The target is a nuclear transport factor 2 family protein from Chryseobacterium, possibly one domain of it. The binder is a nanobody of 119 residues.

Target sequence: MKNADTIMIKSVFADNAILQTITKSDVVKTEKLQNFLSSFSKLSKNDADEKIKFEAINIDGNLASVFTPYEFYYKGKFSHCGANSFQLVKQNNVWKIQYLIDTRRTNCNK

Starting binder sequence: EVQLVESGGGLVQPGGSLRLSCAASGFTVREYLMSWVRQAPGKGLEWVSYILQIPDMINYADSVKGRFTISRDNSKNTLYLQMNSLRAEDTASYYCARLSLLFPNSRVWGQGTLVTVSS

The two are predicted to dock like this:
């Protein structure tokens, strides 16, 4: 179970991809890709729902910048929101995530 | 409620083709990373393909590259897997999945559809 998800998710990321989160204390936490990948597991159906919006997409050749506000719901109830900032690269005709940083907060405009 | 329902599996001869469908409800497939995975008898899960439209991020496992094509129909909110040049080793239960890259426990799976490739 975990192996298939891990292989797929790893293929979405560039080999040296950087994953970060800006915490409530304005501290940036860096997460190792392998730790992120190992957190994938079998999940209960419909426990979590992430709703995203593609607010900005800019593409220049093999570079893309994508900004996605999101809302996260757990068991049908709102949990938190934020935004994802992606830097994507195209390698061998496949887009991959080179850099991802996100915010997470509970004070959202609902 | 979020649901994924796979269909289109069956018995097919080597060299044949099948088209799998995954009907989604409760969310818009265009806005998520969607994937096909499969499980052969007595084996673990194997990733087959994924699609995310913005930008058009599509990739395949090496074992199916050139033979399988992932696609979607946004008007029907449905994900597809076109499987051509089928081989005995493609025999498996095929599942579609909605995945989140940021929240590992945010995954939705279908019930699967069985594909059997034999003479």
């Amino acid at each position: 179970m975990k192996n298939a998800d891990t292989i797929m998710i790893k293929s979405v990321f560039a080999d040296n991809a950087i994953l970060q989160t800006i915490t409530k204390s304005d501290v940036v936490k860096t997460e190792k890709l392998q730790n992120f990948l190992s957190s994938f597991s079998k999940l209960s159906k419909n426990d979590a729902d992430e709703k995203i919006k593609f607010e900005a997409i800019n593409i220049d050749g093999n570079l893309a910048s994508v900004f996605t506000p999101y809302e996260f719901y757990y068991k049908g109830k709102f949990s938190h929101c934020g935004a994802n900032s992606f830097q994507l690269v195209k390698q061998n005709n496949v887009w991959k995530i080179q850099y991802l940083i996100d915010t997470r907060r509970t004070n959202c405009n609902k | 409620e979020v649901q994924l329902v796979e269909s289109g599996g069956g018995l097919v001869q080597p060299g044949g083709s099948l088209r799998l469908s995954c009907a989604a409800s409760g969310f818009t497939v265009r806005e998520y990373l969607m994937s096909w995975v499969r499980q052969a008898p007595g084996k673990g899960l194997e990733w087959v393909s994924y699609i995310l439209q913005i930008p058009d991020m599509i990739n395949y496992a090496d074992s199916v590259k050139g033979r399988f094509t992932i696609s979607r129909d946004n008007s029907k909110n449905t994900l597809y897997l076109q499987m051509n040049s089928l081989r005995a080793e493609d025999t498996a239960s095929y599942y579609c999945a909605r995945l989140s890259l940021l929240f590992p426990n945010s995954r939705v799976w279908g019930q699967g559809t069985l594909v059997t490739v034999s003479s």

The structures here are computed, not measured, and so are the outcomes: each shift in binding is read from how a structure prediction model rates that variant's interface. Whether any of these designs binds in reality is unknown.

In the starting model, the nanobody lies across a target surface that is greasy in the middle and acidic in places. From CDR2, binder I54, P55 and M57 cover target F54, I57, L88 and W95. Binder L33, W47, Y50 and L99 meet target M8 on a helix. CDR3 supplies most of the rest: binder R98 forms a salt bridge with target D49, binder R107 forms one with target D5, and binder F103 packs among target E50, Y70, F72 and H80. Binder Y32, in CDR1, hydrogen-bonds to target D49 and to the backbone of target E50.

Each trial is compared with the parent sequence, meaning the best design so far.

### Trial 1

N59L in CDR2 is combined with N105F, S106I and R107Q in CDR3, and the variant is expected to be a weaker binder. In the parent sequence, binder N59 packs on target V94, N105 on L43 and S106 on A48, while R107 pairs with D5. The variant has no reliable predicted placement, so its new contacts cannot be read. One plausible factor is charge, since glutamine cannot form the salt bridge to target D5. The parent sequence stays.

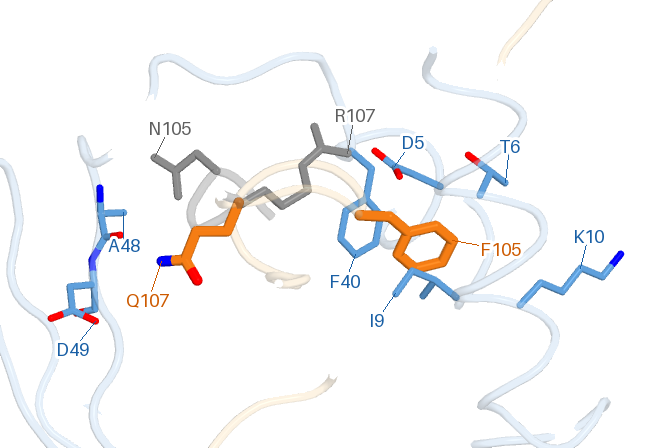
N105F and R107Q laid onto the earlier pose, near target D5, F40 and D49 (old side chains gray, new ones orange, target residues blue). Here and below, any dashes link polar atoms that lie close in one sampled model; only those that persist from model to model count as bonds in the text.

### Trial 2

Y32E in CDR1 and I54S in CDR2 are made together; the pair is predicted to weaken binding. Binder Y32 had hydrogen-bonded to target D49 and the backbone of E50, and binder I54 had packed on target F54 and I57. The model again gives no trustworthy pose. A likely contributor is repulsion, because glutamate brings negative charge towards target D49 and E50. The parent sequence is unchanged.

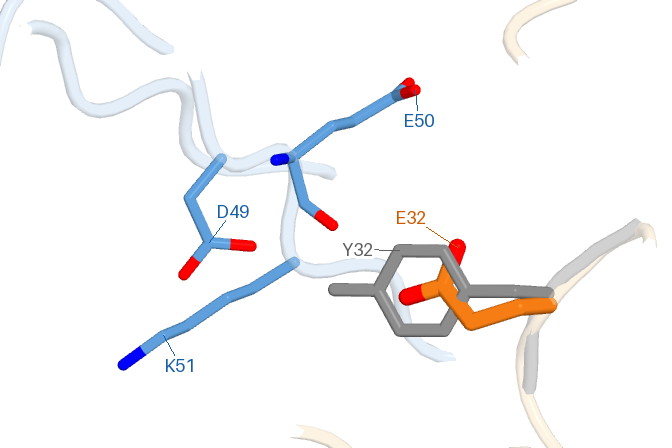
Y32E laid onto the earlier pose, near target D49, E50 and K51.

### Trial 3

N105E, a single change in CDR3, is expected to leave binding about the same. The new glutamate packs on target F72 where asparagine packed on L43. Elsewhere, binder Y32 loses its hydrogen bond to target D49 and binder L33 its contact with M8. The contacts do not explain why these losses cost so little. N105 is retained.

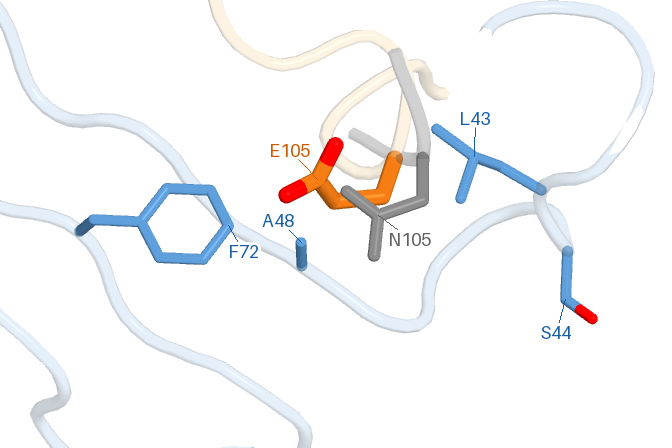
N105E, near target L43, S44, A48 and F72.

### Trial 4

Q53F, alone in CDR2, is predicted to strengthen binding. Binder Q53 had no steady partner on the target, whereas F53 packs on target F54, F86 and L88. That gain comes even though binder Y32 loses its contacts with target D49 and E50. The probable reason is that a large aromatic side chain suits this greasy patch better than a polar amide. Q53F joins the parent sequence.

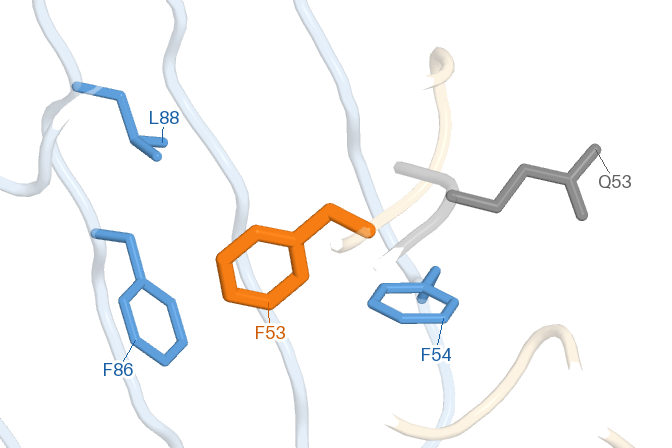
Q53F, near target F54, F86 and L88.

### Trial 5

With F53P in CDR2 and L101I in CDR3, the design is expected to be a weaker binder. Proline at 53 touches only target F54, losing F86 and L88. Binder I101 trades target I9 and V12 for F13, F86 and I97, so it still has greasy neighbors. The smaller contact at 53 may account for the loss, though the two changes are not separated. Neither is carried forward.

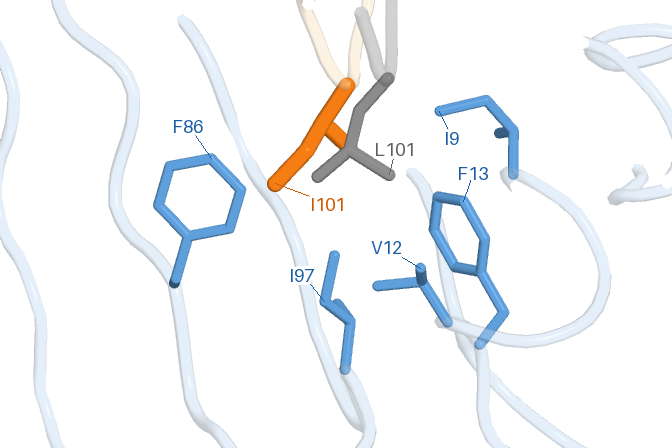
L101I, near target I9, V12, F13, F86 and I97.

### Trial 6

V29L in CDR1 and P55L in CDR2 are together expected to hurt. Position 29 has no steady target contact before or after. Binder L55 gains target I57 and V66, but the neighboring F53 loses F86 and L88. Perhaps the bulkier leucine disturbs a better-placed aromatic residue. The parent sequence keeps V29 and P55.

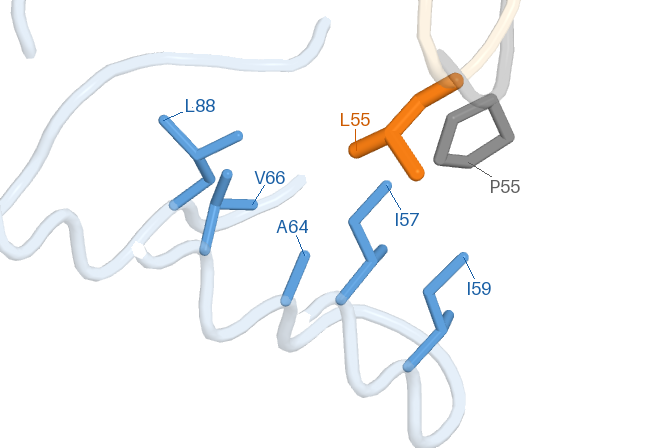
P55L, near target I57, I59, A64, V66 and L88.

### Trial 7

F53I and M57T in CDR2 are joined by L99H and F103M in CDR3, and this variant is expected to be a much weaker binder. Before the changes, binder F53 covers target F54, F86 and L88, M57 packs on W95, L99 on D5 and M8, and F103 on E50. No dependable pose is predicted afterwards. Removing two aromatic rings may contribute, but four changes at once leave the cause open. All four are dropped.

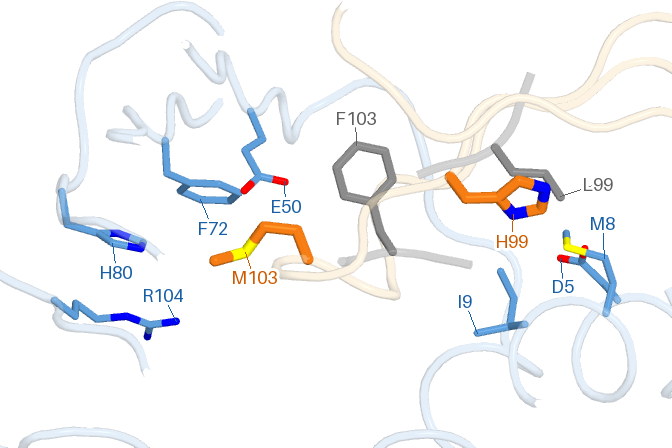
L99H and F103M, near target D5, M8, E50, F72 and H80.

### Trial 8

E31K in CDR1, F53R and I54L in CDR2, and L101I in CDR3 are predicted to weaken binding as a set. Binder R53 holds only target F54 of the three residues F53 covered. In contrast, L54 reaches target F54, V66 and F86, and I101 reaches F13, F36 and I97; K31, like E31, makes only faint contact. A charged arginine is probably a poor match for the greasy patch under position 53. The parent sequence stands.

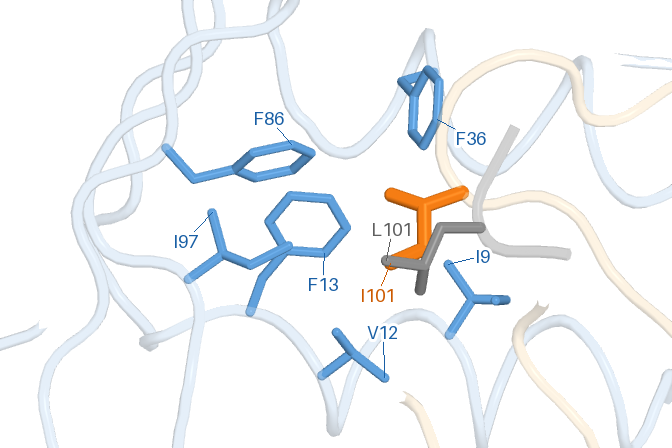
L101I, near target I9, V12, F13, F36, F86 and I97.

### Trial 9

E31K in CDR1 and L52S in CDR2 give what is expected to be a weaker binder. Binder K31 now packs on target F54, but S52 loses the contact L52 made with V12, and F53 loses L88. Small, polar serine cannot replace leucine's greasy contact, which may be part of the reason. E31 and L52 remain.

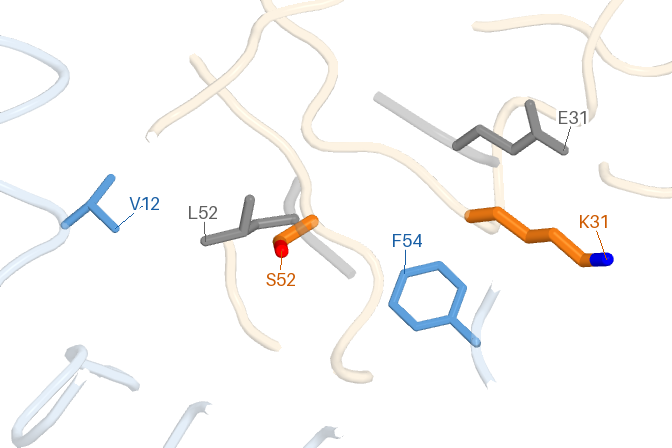
E31K and L52S, near target V12 and F54.

### Trial 10

L99H and F103H, both in CDR3, are together predicted to strengthen binding. Binder H99 stays on target M8 but leaves D5. Binder H103 packs on target L43, A48 and F72, where F103 had only E50. Histidine is both aromatic and polar, which may fit this mixed surface. Which change matters more is unresolved, and both enter the parent sequence.

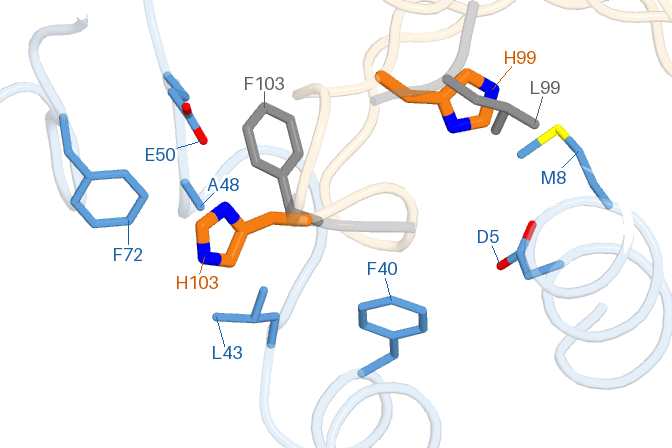
L99H and F103H, near target D5, M8, L43, A48, E50 and F72.

### Trial 11

R30M in CDR1 comes with R98A, L101A and R107K in CDR3; the combination is expected to hurt. Binder K107 packs on target D49 and no longer forms the salt bridge R107 made with D5. Binder A98 has no steady contact, M30 only grazes target F54, and A101 swaps F86 for E50. The weaker pairing with target acids is a reasonable suspect, but nothing here isolates it. The parent sequence is kept.

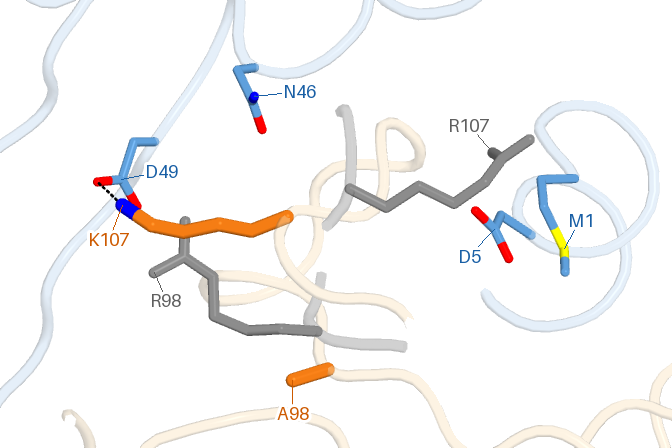
R98A and R107K, near target M1, D5, N46 and D49.

### Trial 12

R107Q, tested alone in CDR3, is predicted to weaken binding greatly. Binder Q107 still hydrogen-bonds to target D5, but the salt bridge and the packing on M1 are gone. New hydrogen bonds from binder Y32 and S100 to target E50 do not make up for it. The likely reason is the lost positive charge opposite an acidic residue. R107 stays.

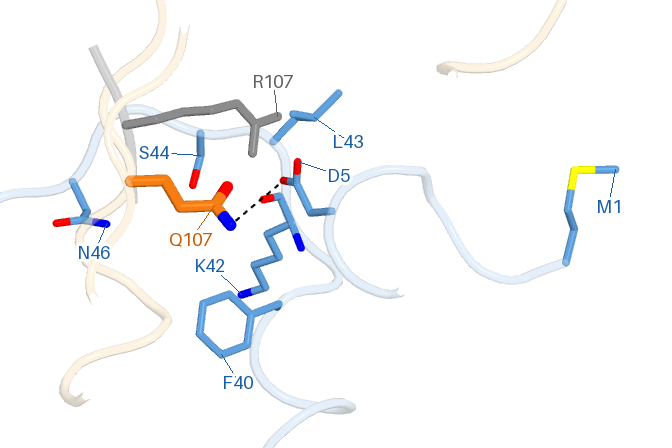
R107Q, near target M1, D5, L43 and N46.

### Trial 13

E31F in CDR1, I54L in CDR2, and L101I and S106A in CDR3 are expected to help as a group. Binder F31 packs on target I52, and L54 spreads over I57, I59, A64, L88 and W95, where I54 touched only I57. Binder I101 reaches target F13, F86 and I97. A106 gives up hydrogen bonds to the backbone of target N46, D47 and A48, yet still packs on A48 and D49. Wider greasy contact plausibly outweighs that loss. All four changes are carried forward, with no single one credited.

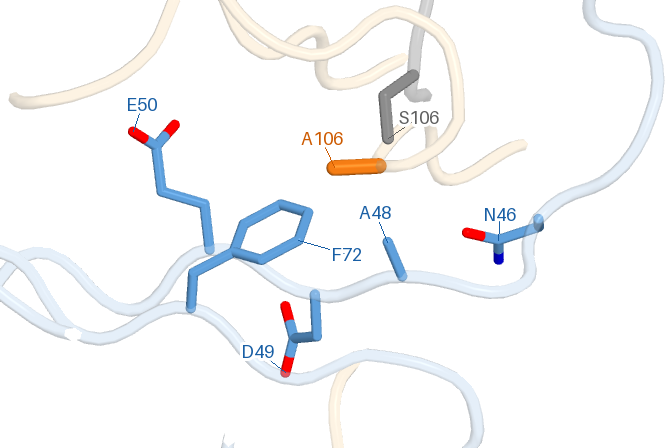
S106A, with the old binder laid onto the new pose, near target N46, A48, D49, E50 and F72.

### Trial 14

R30S in CDR1 and H103Y in CDR3 yield what is expected to be a stronger binder. Binder R30 barely met target I57, and S30 meets nothing steadily. Binder Y103 packs on target E50, F72 and H80 and hydrogen-bonds to Y70 and H80, while H103 packed on F72 alone. Tyrosine's ring and hydroxyl can serve both kinds of contact, a likely source of the gain, though the pair is not separated. Both join the parent sequence.

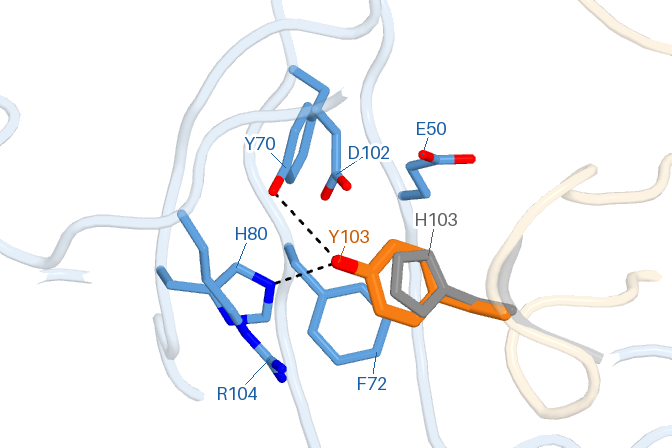
H103Y, near target E50, Y70, F72 and H80.

### Trial 15

F31K in CDR1, F53P in CDR2, and H99L and N105G in CDR3 are together predicted to weaken binding greatly. Binder K31 barely reaches target I52 and F54, and P53 keeps only F54. L99 still packs on target M8, but G105 loses the side chain that hydrogen-bonded to D47, along with backbone bonds to D47 and A48. Less aromatic cover may be one cause among several. None of the four is kept.

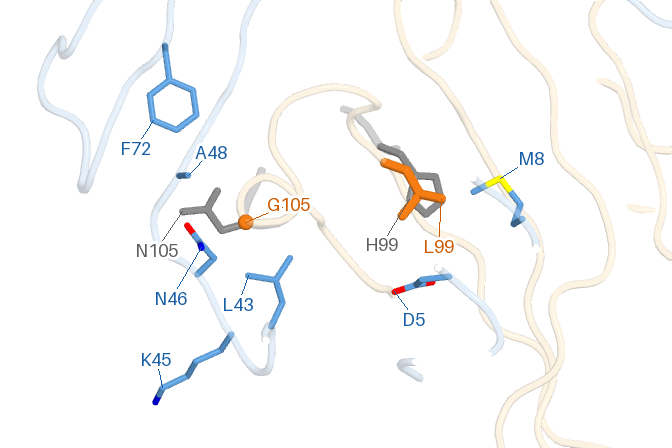
H99L and N105G, near target M8, L43, N46, A48 and F72.

### Trial 16

F31Y in CDR1, Y50R in CDR2, and Y103S and P104A in CDR3 make what is expected to be a much weaker binder. Binder R50 retains target M8, V12 and S11, and A104 still packs on F40. S103, however, keeps only target F72, losing E50, H80 and both hydrogen bonds, while Y31 loses I52. Serine has no ring to fill the space at 103, a probable but unisolated cause. The parent sequence is unchanged.

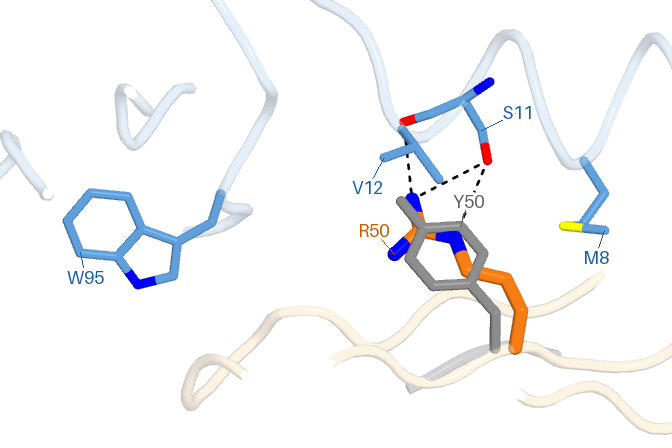
Y50R, near target M8, S11, V12 and W95.

### Final design

The best design overall is the one from trial 14, which is predicted to bind much more strongly than the starting design. It carries R30S, E31F, Q53F, I54L, L99H, L101I, F103Y and S106A.

Final binder sequence: EVQLVESGGGLVQPGGSLRLSCAASGFTVSFYLMSWVRQAPGKGLEWVSYILFLPDMINYADSVKGRFTISRDNSKNTLYLQMNSLRAEDTASYYCARHSILYPNARVWGQGTLVTVSS

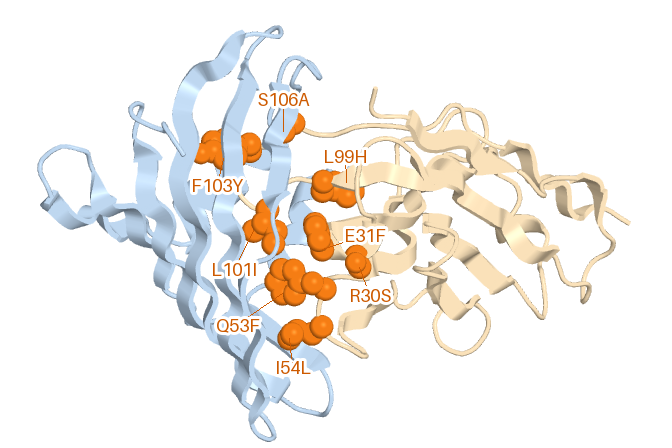
The whole final complex, with the target pale blue, the binder pale orange, and the side chains that differ from the start as orange spheres.

### What this target wants from a binder

The predictions favor a broad aromatic and greasy CDR2 over target F54, I57, F86, L88 and W95. Phenylalanine at 53 has the clearest support, since it helps alone, while proline, arginine and isoleucine there appear only in weaker combinations. Leucine at 54 looks suitable but occurs in both a stronger and a weaker set, as does isoleucine at 101.

Arginine at 107 is the other well-supported position: losing its charge opposite target D5 is costly even as a lone change. Arginine at 98, facing target D49, probably deserves the same care, though its replacement was never tested alone.

At 103, the predictions favor a side chain that is aromatic and can also hydrogen-bond, with tyrosine in the best design; methionine and serine fall in much weaker groups. At 31, phenylalanine over target I52 and F54 is favored, and lysine is in a losing set each time. Position 105 tolerates glutamate, but glycine is a riskier choice.

What to avoid, on this evidence, is negative charge near target D49 and E50, charged or small residues in the greasy CDR2 patch, and any swap that gives up the positive charge facing target D5.